Side-chain chemistry in a minibinder for a SatD family protein

How can a small helical protein cover a surface where hydrocarbon side chains lie among polar and charged ones? Burying hydrocarbon is usually favorable, but a polar group stripped of its water needs a new partner. A largely helical site on a SatD family protein from Halieaceae poses this problem to a 67-residue minibinder.

Target sequence: MYCLALIGDICDSRSLEAKDRAKLQKQLKSLLHSLNEEFAPSLLSPFTLTLGDEFQALFADATTLWPALTTLQAELFPVRLRFGFGLGEIVTDINRESALEMDGPAFYRARDAISFLKGREDIYRVEGLPDMDLIAPTLSLLSDAQNKWKKRRFQVFKAYLATEPVEAIAFDLGISKVAVYKNINDGMLESIEQILKAISQRMNHAMRLGNER

Starting binder: MPPDTRELIRIVAHLLQIGDDPNGSLGAVLRQLRRLYRRRARKGLGRSRSSRRIRRHIAKVEARIAR

Here is the predicted structure of the unmutated complex.
């Protein structure tokens, strides 16, 4: 079955004191549980902690990918995350209860992607997608932009991706409508959403083609 | 966010939407990228990190048109 594998981890988690690391791991576990409830229709295997501060998931559909990841970025800020993606086959049975290590190119490519990100400032890496010569510099550009964001811009973007009206975003975050519009404009949130949706459409197309064989 | 970075993000968002458009939309994107690069070069910024990123996008679009 042709799928999208995700491996994510927390940057510099080992530099934290044990108490802070334990608190962070508990927070991450709770967030992953909430994501599994919210995004279950897109998941073949739920977000699963695998080792320390690393987690995995398996997607059948990339449409909800960016809302899910933006939730993690907003809620865990100022903790930074990395996300490695692999498009390809799973050659074993799909584990629908947890994303425990399954065999296949999807997870090998996701592992290669997360390994590429270690020691870099980039947030996102995809392996197994056509036109990576175009996608890779686009993800680098996006990473440079988002690495300058503060928590509030991630929070606005989360709500923006959920298509919440500006009034609701302002109310929920306790800020003015002017501040919401300023985040949307200064953050280039419309264009960034367009980029992310285009990448999801390419992922979905690749999965569709791979599964039609 | 610097104005040239904003323009690049906008151009790239459009580029990803149009794909391999046979109606010449890749040509329009290439012209926009080249115009952006030339403007930066006239300001003495042609060797900056931002301008190197623009050249990478230009090269990728050129390669796609050449297919």
């Amino acid at each position: 079955m042709y799928c999208l594998a995700l491996i994510g981890d927390i940057c510099d988690s080992r530099s934290l004191e044990a108490k802070d690391r334990a608190k962070l791991q508990k927070q991450l576990k709770s967030l992953l549980h909430s994501l599994n409830e919210e995004f279950a229709p897109s998941l073949l295997s739920p977000f699963t902690l695998t080792l320390g501060d690393e987690f995995q998931a398996l997607f059948a559909d990339a449409t909800t990918l960016w809302p899910a990841l933006t939730t993690l970025q907003a809620e865990l800020f100022p903790v930074r995350l990395r996300f490695g993606f692999g498009l390809g086959e799973i050659v074993t049975d799909i584990n629908r209860e947890s994303a425990l290590e399954m065999d296949g190119p999807a997870f090998y490519r996701a592992r290669d992607a997360i390994s590429f990100l270690k020691g870099r400032e980039d947030i996102y890496r995809v392996e197994g997608l056509p036109d990576m010569d175009l996608i890779a510099p686009t993800l680098s550009l996006l990473s440079d932009a988002q690495n300058k964001w503060k928590k509030r811009r991630f929070q606005v973007f989360k709500a923006y991706l959920a298509t919440e009206p500006v009034e609701a975003i302002a109310f929920d975050l306790g800020i003015s409508k002017v501040a919401v519009y300023k985040n949307i404009n200064d953050g280039m949130l419309e264009s960034i959403e367009q980029i992310l949706k285009a990448i999801s459409q390419r992922m979905n197309h690749a999965m569709r083609l791979g599964n039609e064989r | 966010m610097p104005p040239d970075t904003r323009e690049l993000i906008r151009i790239v968002a459009h580029l990803l939407q149009i794909g391999d458009d046979p109606n010449g939309s890749l040509g329009a994107v290439l012209r926009q990228l080249r115009r952006l690069y030339r403007r930066r070069a006239r300001k003495g910024l042609g060797r900056s990190r931002s301008s190197r990123r623009i050249r990478r996008h230009i090269a990728k679009v050129e390669a796609r048109i050449a297919r």

All structures and outcomes here come from prediction, not from measurement. Each round makes one mutation in the baseline, the best design so far. Residues numbered up to 67 are the binder's, and those above 120 are the target's.

Round 1. Is mutating leucine 16 to glutamate predicted to compromise binding relative to the baseline?

Result: Yes, severely. Leu16, in the first helix, rests against the target's Leu134, Ile195 and Ala198, whereas the mutant cannot be placed reliably. Burying a carboxylate in this nonpolar patch is probably too costly.

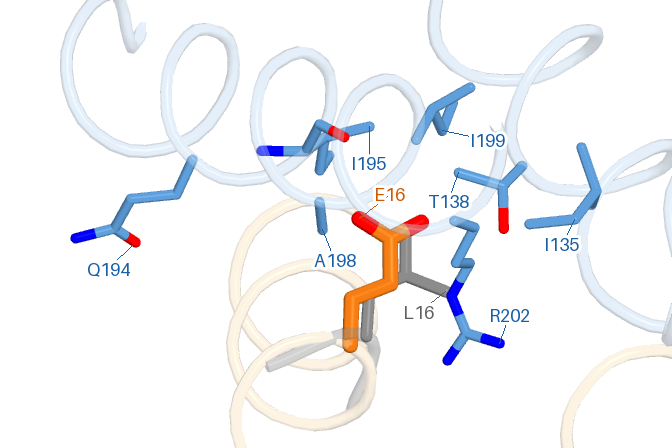
Leucine 16 (gray) to glutamate (orange), overlaid on the baseline pose, with target residues including Ile195 and Ala198 in blue. In every panel, a dashed line is a polar contact in that particular model; only those that persist from model to model count as bonds in the text.

Round 2. Briefly: arginine 10 to proline and predicted binding?

Result: Impairs it. Arg10 only grazes the target's Met188 and Ser191. Proline sits against Met188 and some contacts form elsewhere, but a hydrogen bond from Arg6 to Asn185 and the Lys60 salt bridge to Asp133 disappear. Lacking a backbone amide hydrogen, proline may distort the first helix.

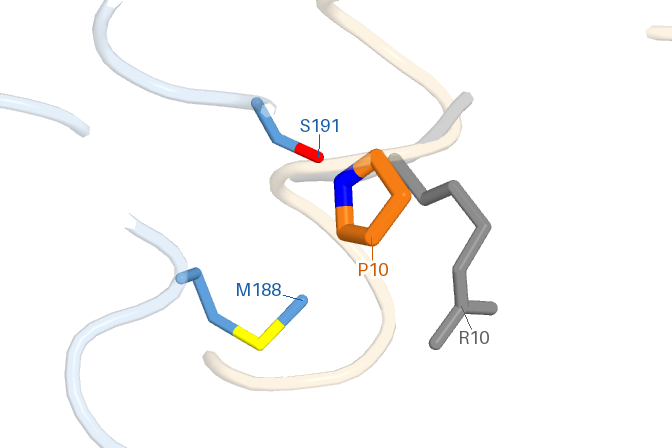
Arginine 10 to proline, beside the target's Met188 and Ser191.

Round 3. Is the arginine 6 to alanine variant likely to gain or lose affinity?

Result: Likely neither, so the baseline stands. Alanine gives up this first-helix position's hydrogen bonds to the target's Asn185 but still touches Met188. Those bonds apparently add little, perhaps because water can replace them.

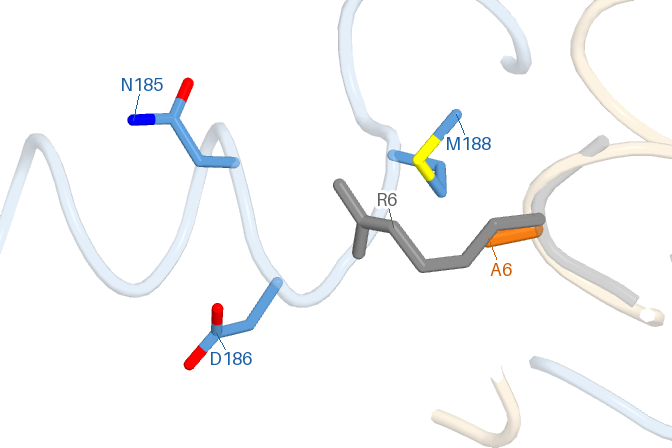
Arginine 6 to alanine, with the target's Asn185, Asp186 and Met188.

Round 4. Is arginine 64 to tryptophan expected to compromise binding?

Result: Yes, greatly. Arg64, in the third helix, forms a salt bridge with the target's Asp131, despite lying near the like-charged Arg202. With tryptophan, no dependable binding arrangement emerges. Both lost charge and added bulk could contribute.

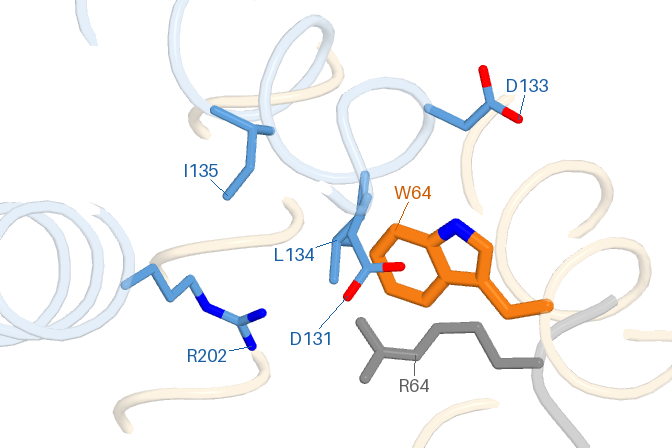
Arginine 64 to tryptophan, overlaid on the baseline pose near the target's Asp131, Asp133 and Arg202.

Round 5. What does isoleucine 9 to leucine do to predicted binding?

Result: Essentially nothing, and isoleucine stays. Either isomer reaches from the first helix to the target's Leu141 and Met188, suggesting that this patch tolerates a change in hydrocarbon branching.

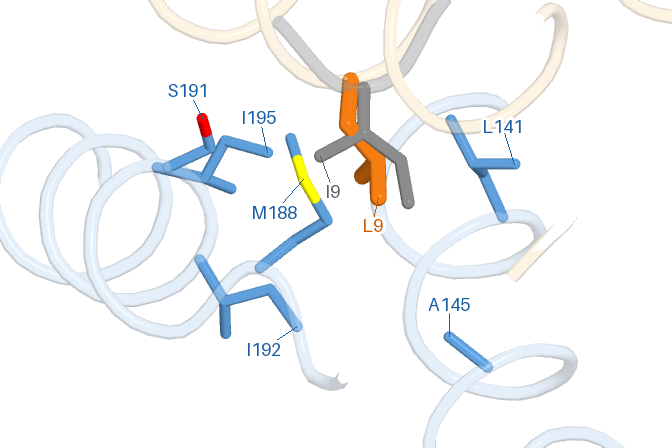
Isoleucine 9 to leucine, among target residues including Leu141, Met188 and Ile192.

Round 6. Is affinity likely to rise or fall on changing leucine 15 to tyrosine?

Result: Likely to fall. Both side chains meet the target's Leu134 from the first helix, but neighboring Leu16 now loses Leu134 and Ala198, and Lys60 loses its salt bridge. The larger ring may prevent the helix from seating closely.

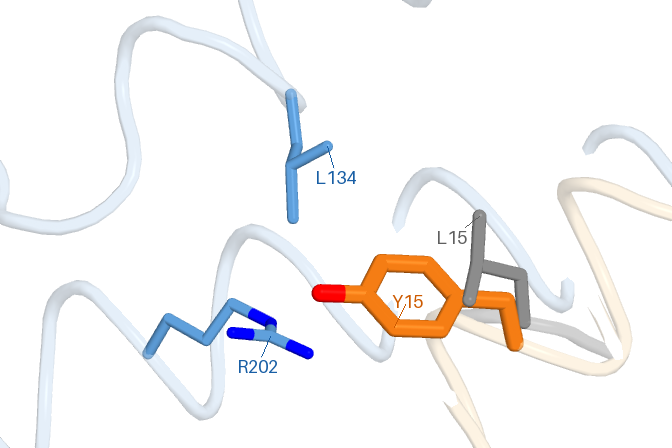
Leucine 15 to tyrosine, with the target's Leu134 and Arg202.

Round 7. Does alanine 13 to aspartate compromise modelled binding?

Result: Yes, by a wide margin. The methyl group of Ala13 tucks between the first helix and the target's Ser191 and Ile195. The mutant has no convincing placement, probably because this spot offers a carboxylate too little room and water.

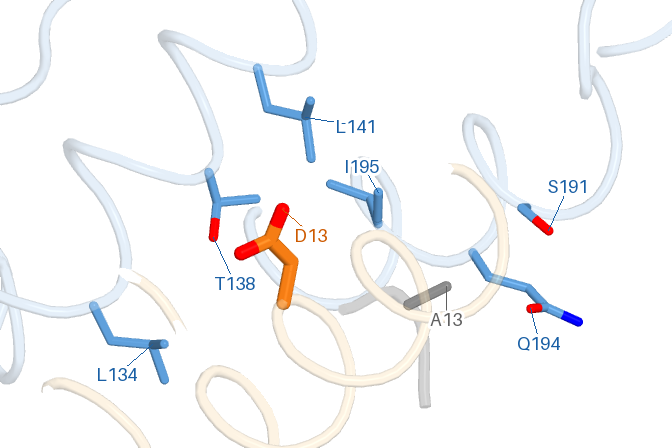
Alanine 13 to aspartate, overlaid on the baseline pose near target residues including Ser191 and Ile195.

Round 8. Briefly: arginine 6 to tryptophan and expected binding?

Result: Impairs it. Tryptophan lies against the target's Asp186 and Met188 without bonding to Asn185, and Leu16 parts from Ala198. Alanine loses the same hydrogen bonds harmlessly, so the bulky ring is the likelier cause.

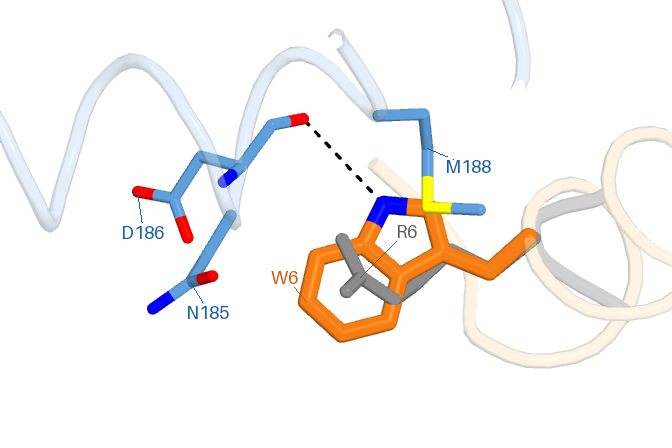
Arginine 6 to tryptophan, with the target's Asn185, Asp186 and Met188.

Round 9. Is the serine 50 to leucine variant likely to gain or lose affinity?

Result: Likely to gain a great deal, and it becomes the baseline. Neither residue at this third-helix position keeps contact with the target, so direct contacts do not explain the gain. Elsewhere, Gln17 and Arg53 acquire hydrogen bonds to the target backbone at Gln194 and Ser140, respectively, while Leu16 leaves Leu134 and Lys60 loses its salt bridge. Leucine favors helices more than serine does and may steady the binder's fold.

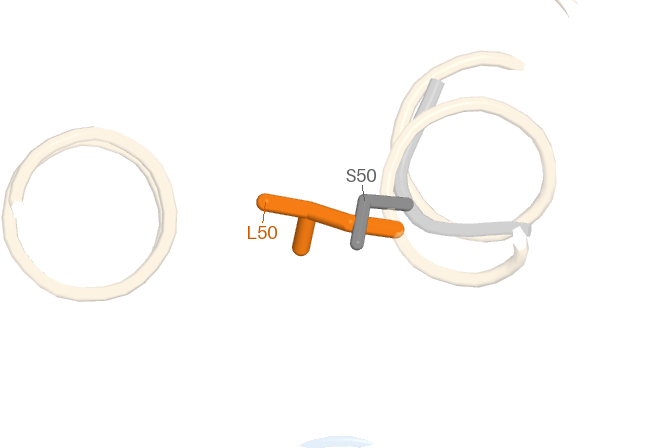
Serine 50 to leucine, with no target residue near enough to draw.

Round 10. Is arginine 6 to leucine predicted to compromise binding relative to the new baseline?

Result: Yes, it is. Leucine keeps the contact with the target's Met188 but cannot bond to Asn185, and Ile9 loses Met188. Alanine shows similar changes without penalty on the earlier baseline, so the contacts leave this unexplained. Larger nonpolar groups may suit this polar edge poorly.

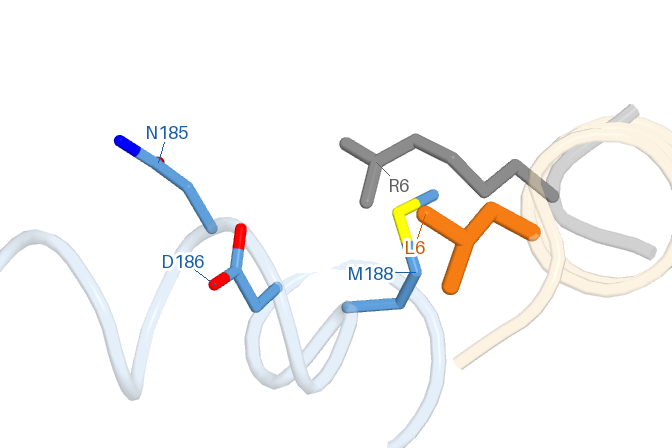
Arginine 6 to leucine, with the target's Asn185, Asp186 and Met188.

Round 11. How does histidine 57 to asparagine affect computed binding?

Result: Weakens it. The His57 ring, in the third helix, leans on the target's Pro137, which asparagine scarcely reaches. The hydrogen bonds from Gln17 and Arg53 to the target backbone also vanish, so the ring may help position the binder.

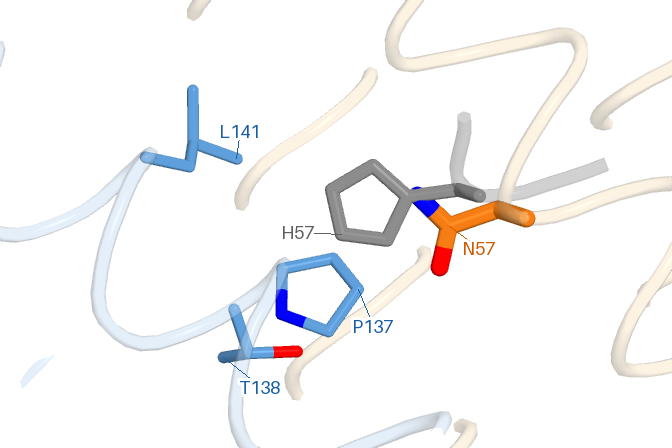
Histidine 57 to asparagine, with the target's Pro137, Thr138 and Leu141.

Round 12. Is affinity likely to rise or fall with arginine 64 to tyrosine?

Result: Likely to fall. In this baseline, Arg64 pairs with the target's Asp131 and Asp133 and touches Leu134. Tyrosine retains only the Leu134 contact, suggesting that aromatic packing cannot replace charge pairing here.

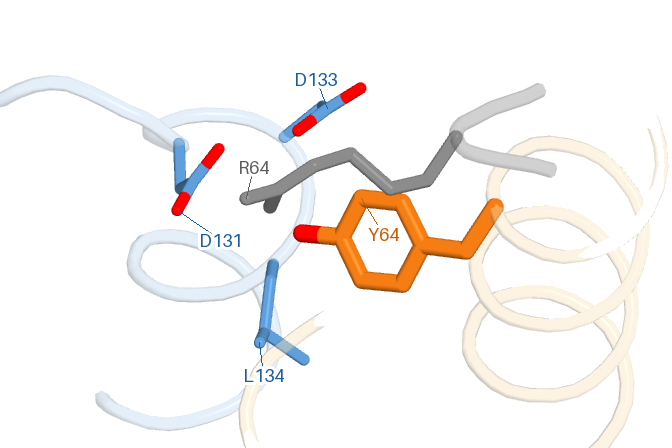
Arginine 64 to tyrosine, with the target's Asp131, Asp133 and Leu134.

Round 13. Is arginine 67 to glutamate expected to compromise binding?

Result: Yes, a loss is expected. Arg67, at the binder's tail, forms a salt bridge with the target's Asp133. Glutamate makes no lasting contact, plausibly because the acidic surface repels it.

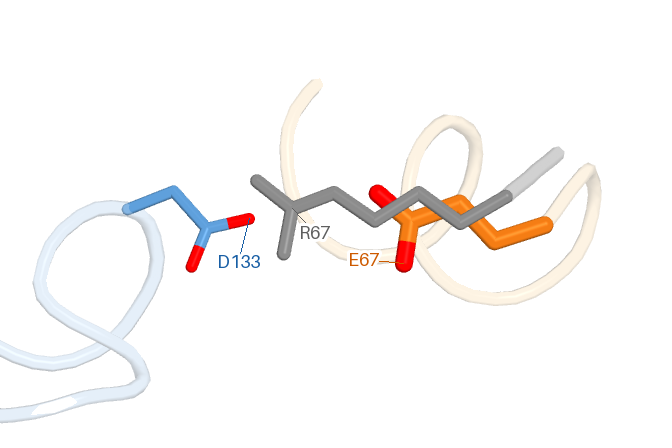
Arginine 67 to glutamate, with the target's Asp133.

Round 14. Briefly: leucine 15 to glutamate and predicted binding?

Result: Impairs it sharply. Leu15 now only brushes the target's Leu134 and Arg202. Glutamate settles against Leu134, while Gln17 loses its bond to Gln194 and Arg64 its bridge to Asp133. Closer contact probably hurts when it presses a charge against hydrocarbon.

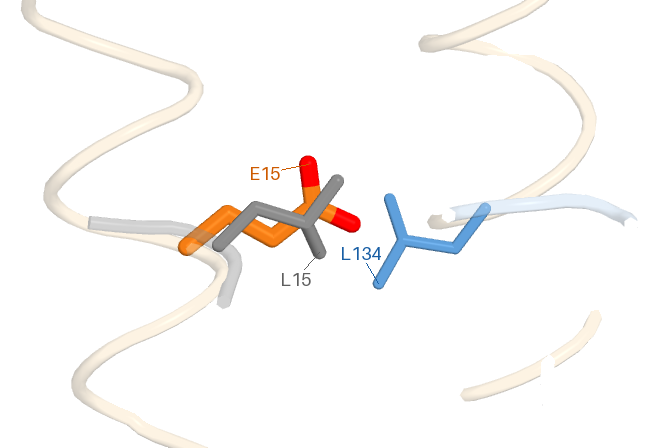
Leucine 15 to glutamate, beside the target's Leu134.

Round 15. Is the arginine 64 to glutamate variant likely to gain or lose affinity?

Result: Likely to lose a great deal. Salt bridges to the target's Asp131 and Asp133 give way to a negative charge near Asp131. Together with the aromatic variants, this points to a preference for positive charge here.

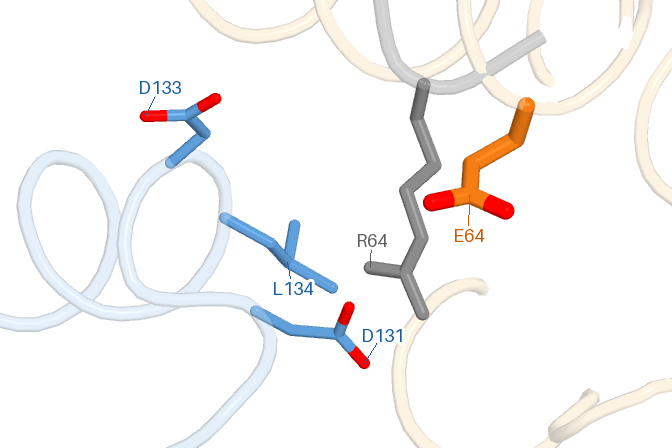
Arginine 64 to glutamate, with the target's Asp131, Asp133 and Leu134.

Round 16. Does arginine 53 to isoleucine compromise modelled binding?

Result: No, it is a predicted improvement and joins Leu50 in the baseline. Arg53, in the third helix, hydrogen-bonds to the target's Ser140 and touches Leu141 and Asp144. Isoleucine instead covers Pro137, Ser140 and Leu141, and Arg6 gains a salt bridge to Asp186. Compact nonpolar packing seems to outweigh the polar contacts lost here and elsewhere.

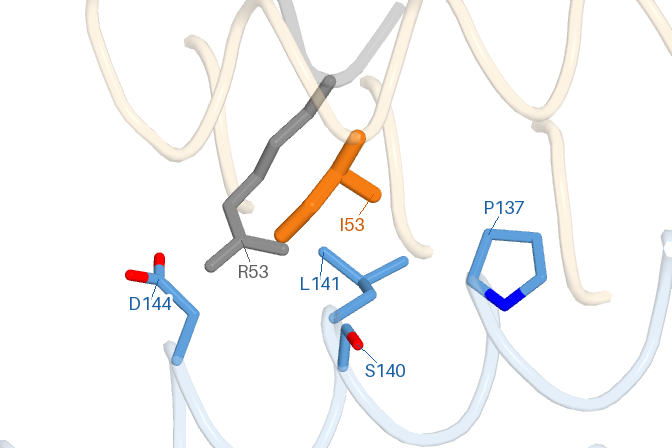
Arginine 53 to isoleucine, with the target's Pro137, Ser140, Leu141 and Asp144.

Round 17. What does glycine 19 to valine do to predicted binding?

Result: Improves it, and the mutation is kept. Gly19, in the first helix, has no persistent partner on the target, whereas valine reaches Leu134. Salt bridges also form from Asp20 to Arg202 and from Lys60 to Asp133. Valine probably extends the nonpolar face and may stiffen the backbone.

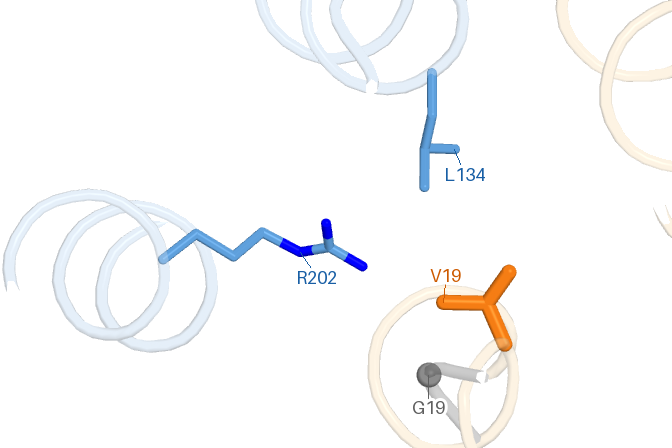
Glycine 19 to valine, with the target's Leu134 and Arg202.

The best design overall combines serine 50 to leucine, arginine 53 to isoleucine and glycine 19 to valine. Its interface is modelled with confidence, and it is predicted to bind far better than the start.

Final binder: MPPDTRELIRIVAHLLQIVDDPNGSLGAVLRQLRRLYRRRARKGLGRSRLSRIIRRHIAKVEARIAR

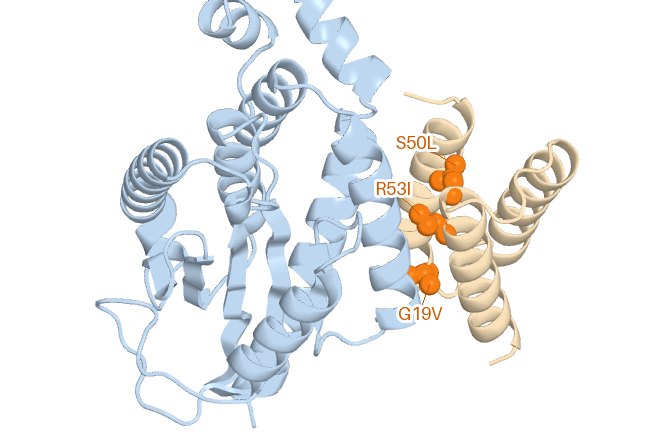
The final complex, with the target pale blue, the binder pale orange and the side chains that differ from the start as orange spheres.

The predictions favor a nonpolar face on the binder's first helix, where Leu8, Ile9, Val12, Ala13, Leu15, Leu16 and Val19 cover the target around Leu134, Leu141, Met188 and Ile195. Position 9 accepts isoleucine or leucine, and at the edge, position 6 accepts arginine or alanine. On the third helix, they favor isoleucine at 53 and histidine at 57 against the target's Pro137, with leucine at 50 away from direct contact. Toward the tail, they favor positive side chains, notably Arg64 and Arg67, near the target's Asp131 and Asp133.

The predictions disfavor acidic residues at binder positions 13, 15, 16, 64 and 67, aromatic replacements at 15 and 64, large nonpolar groups at 6, asparagine at 57 and proline at 10.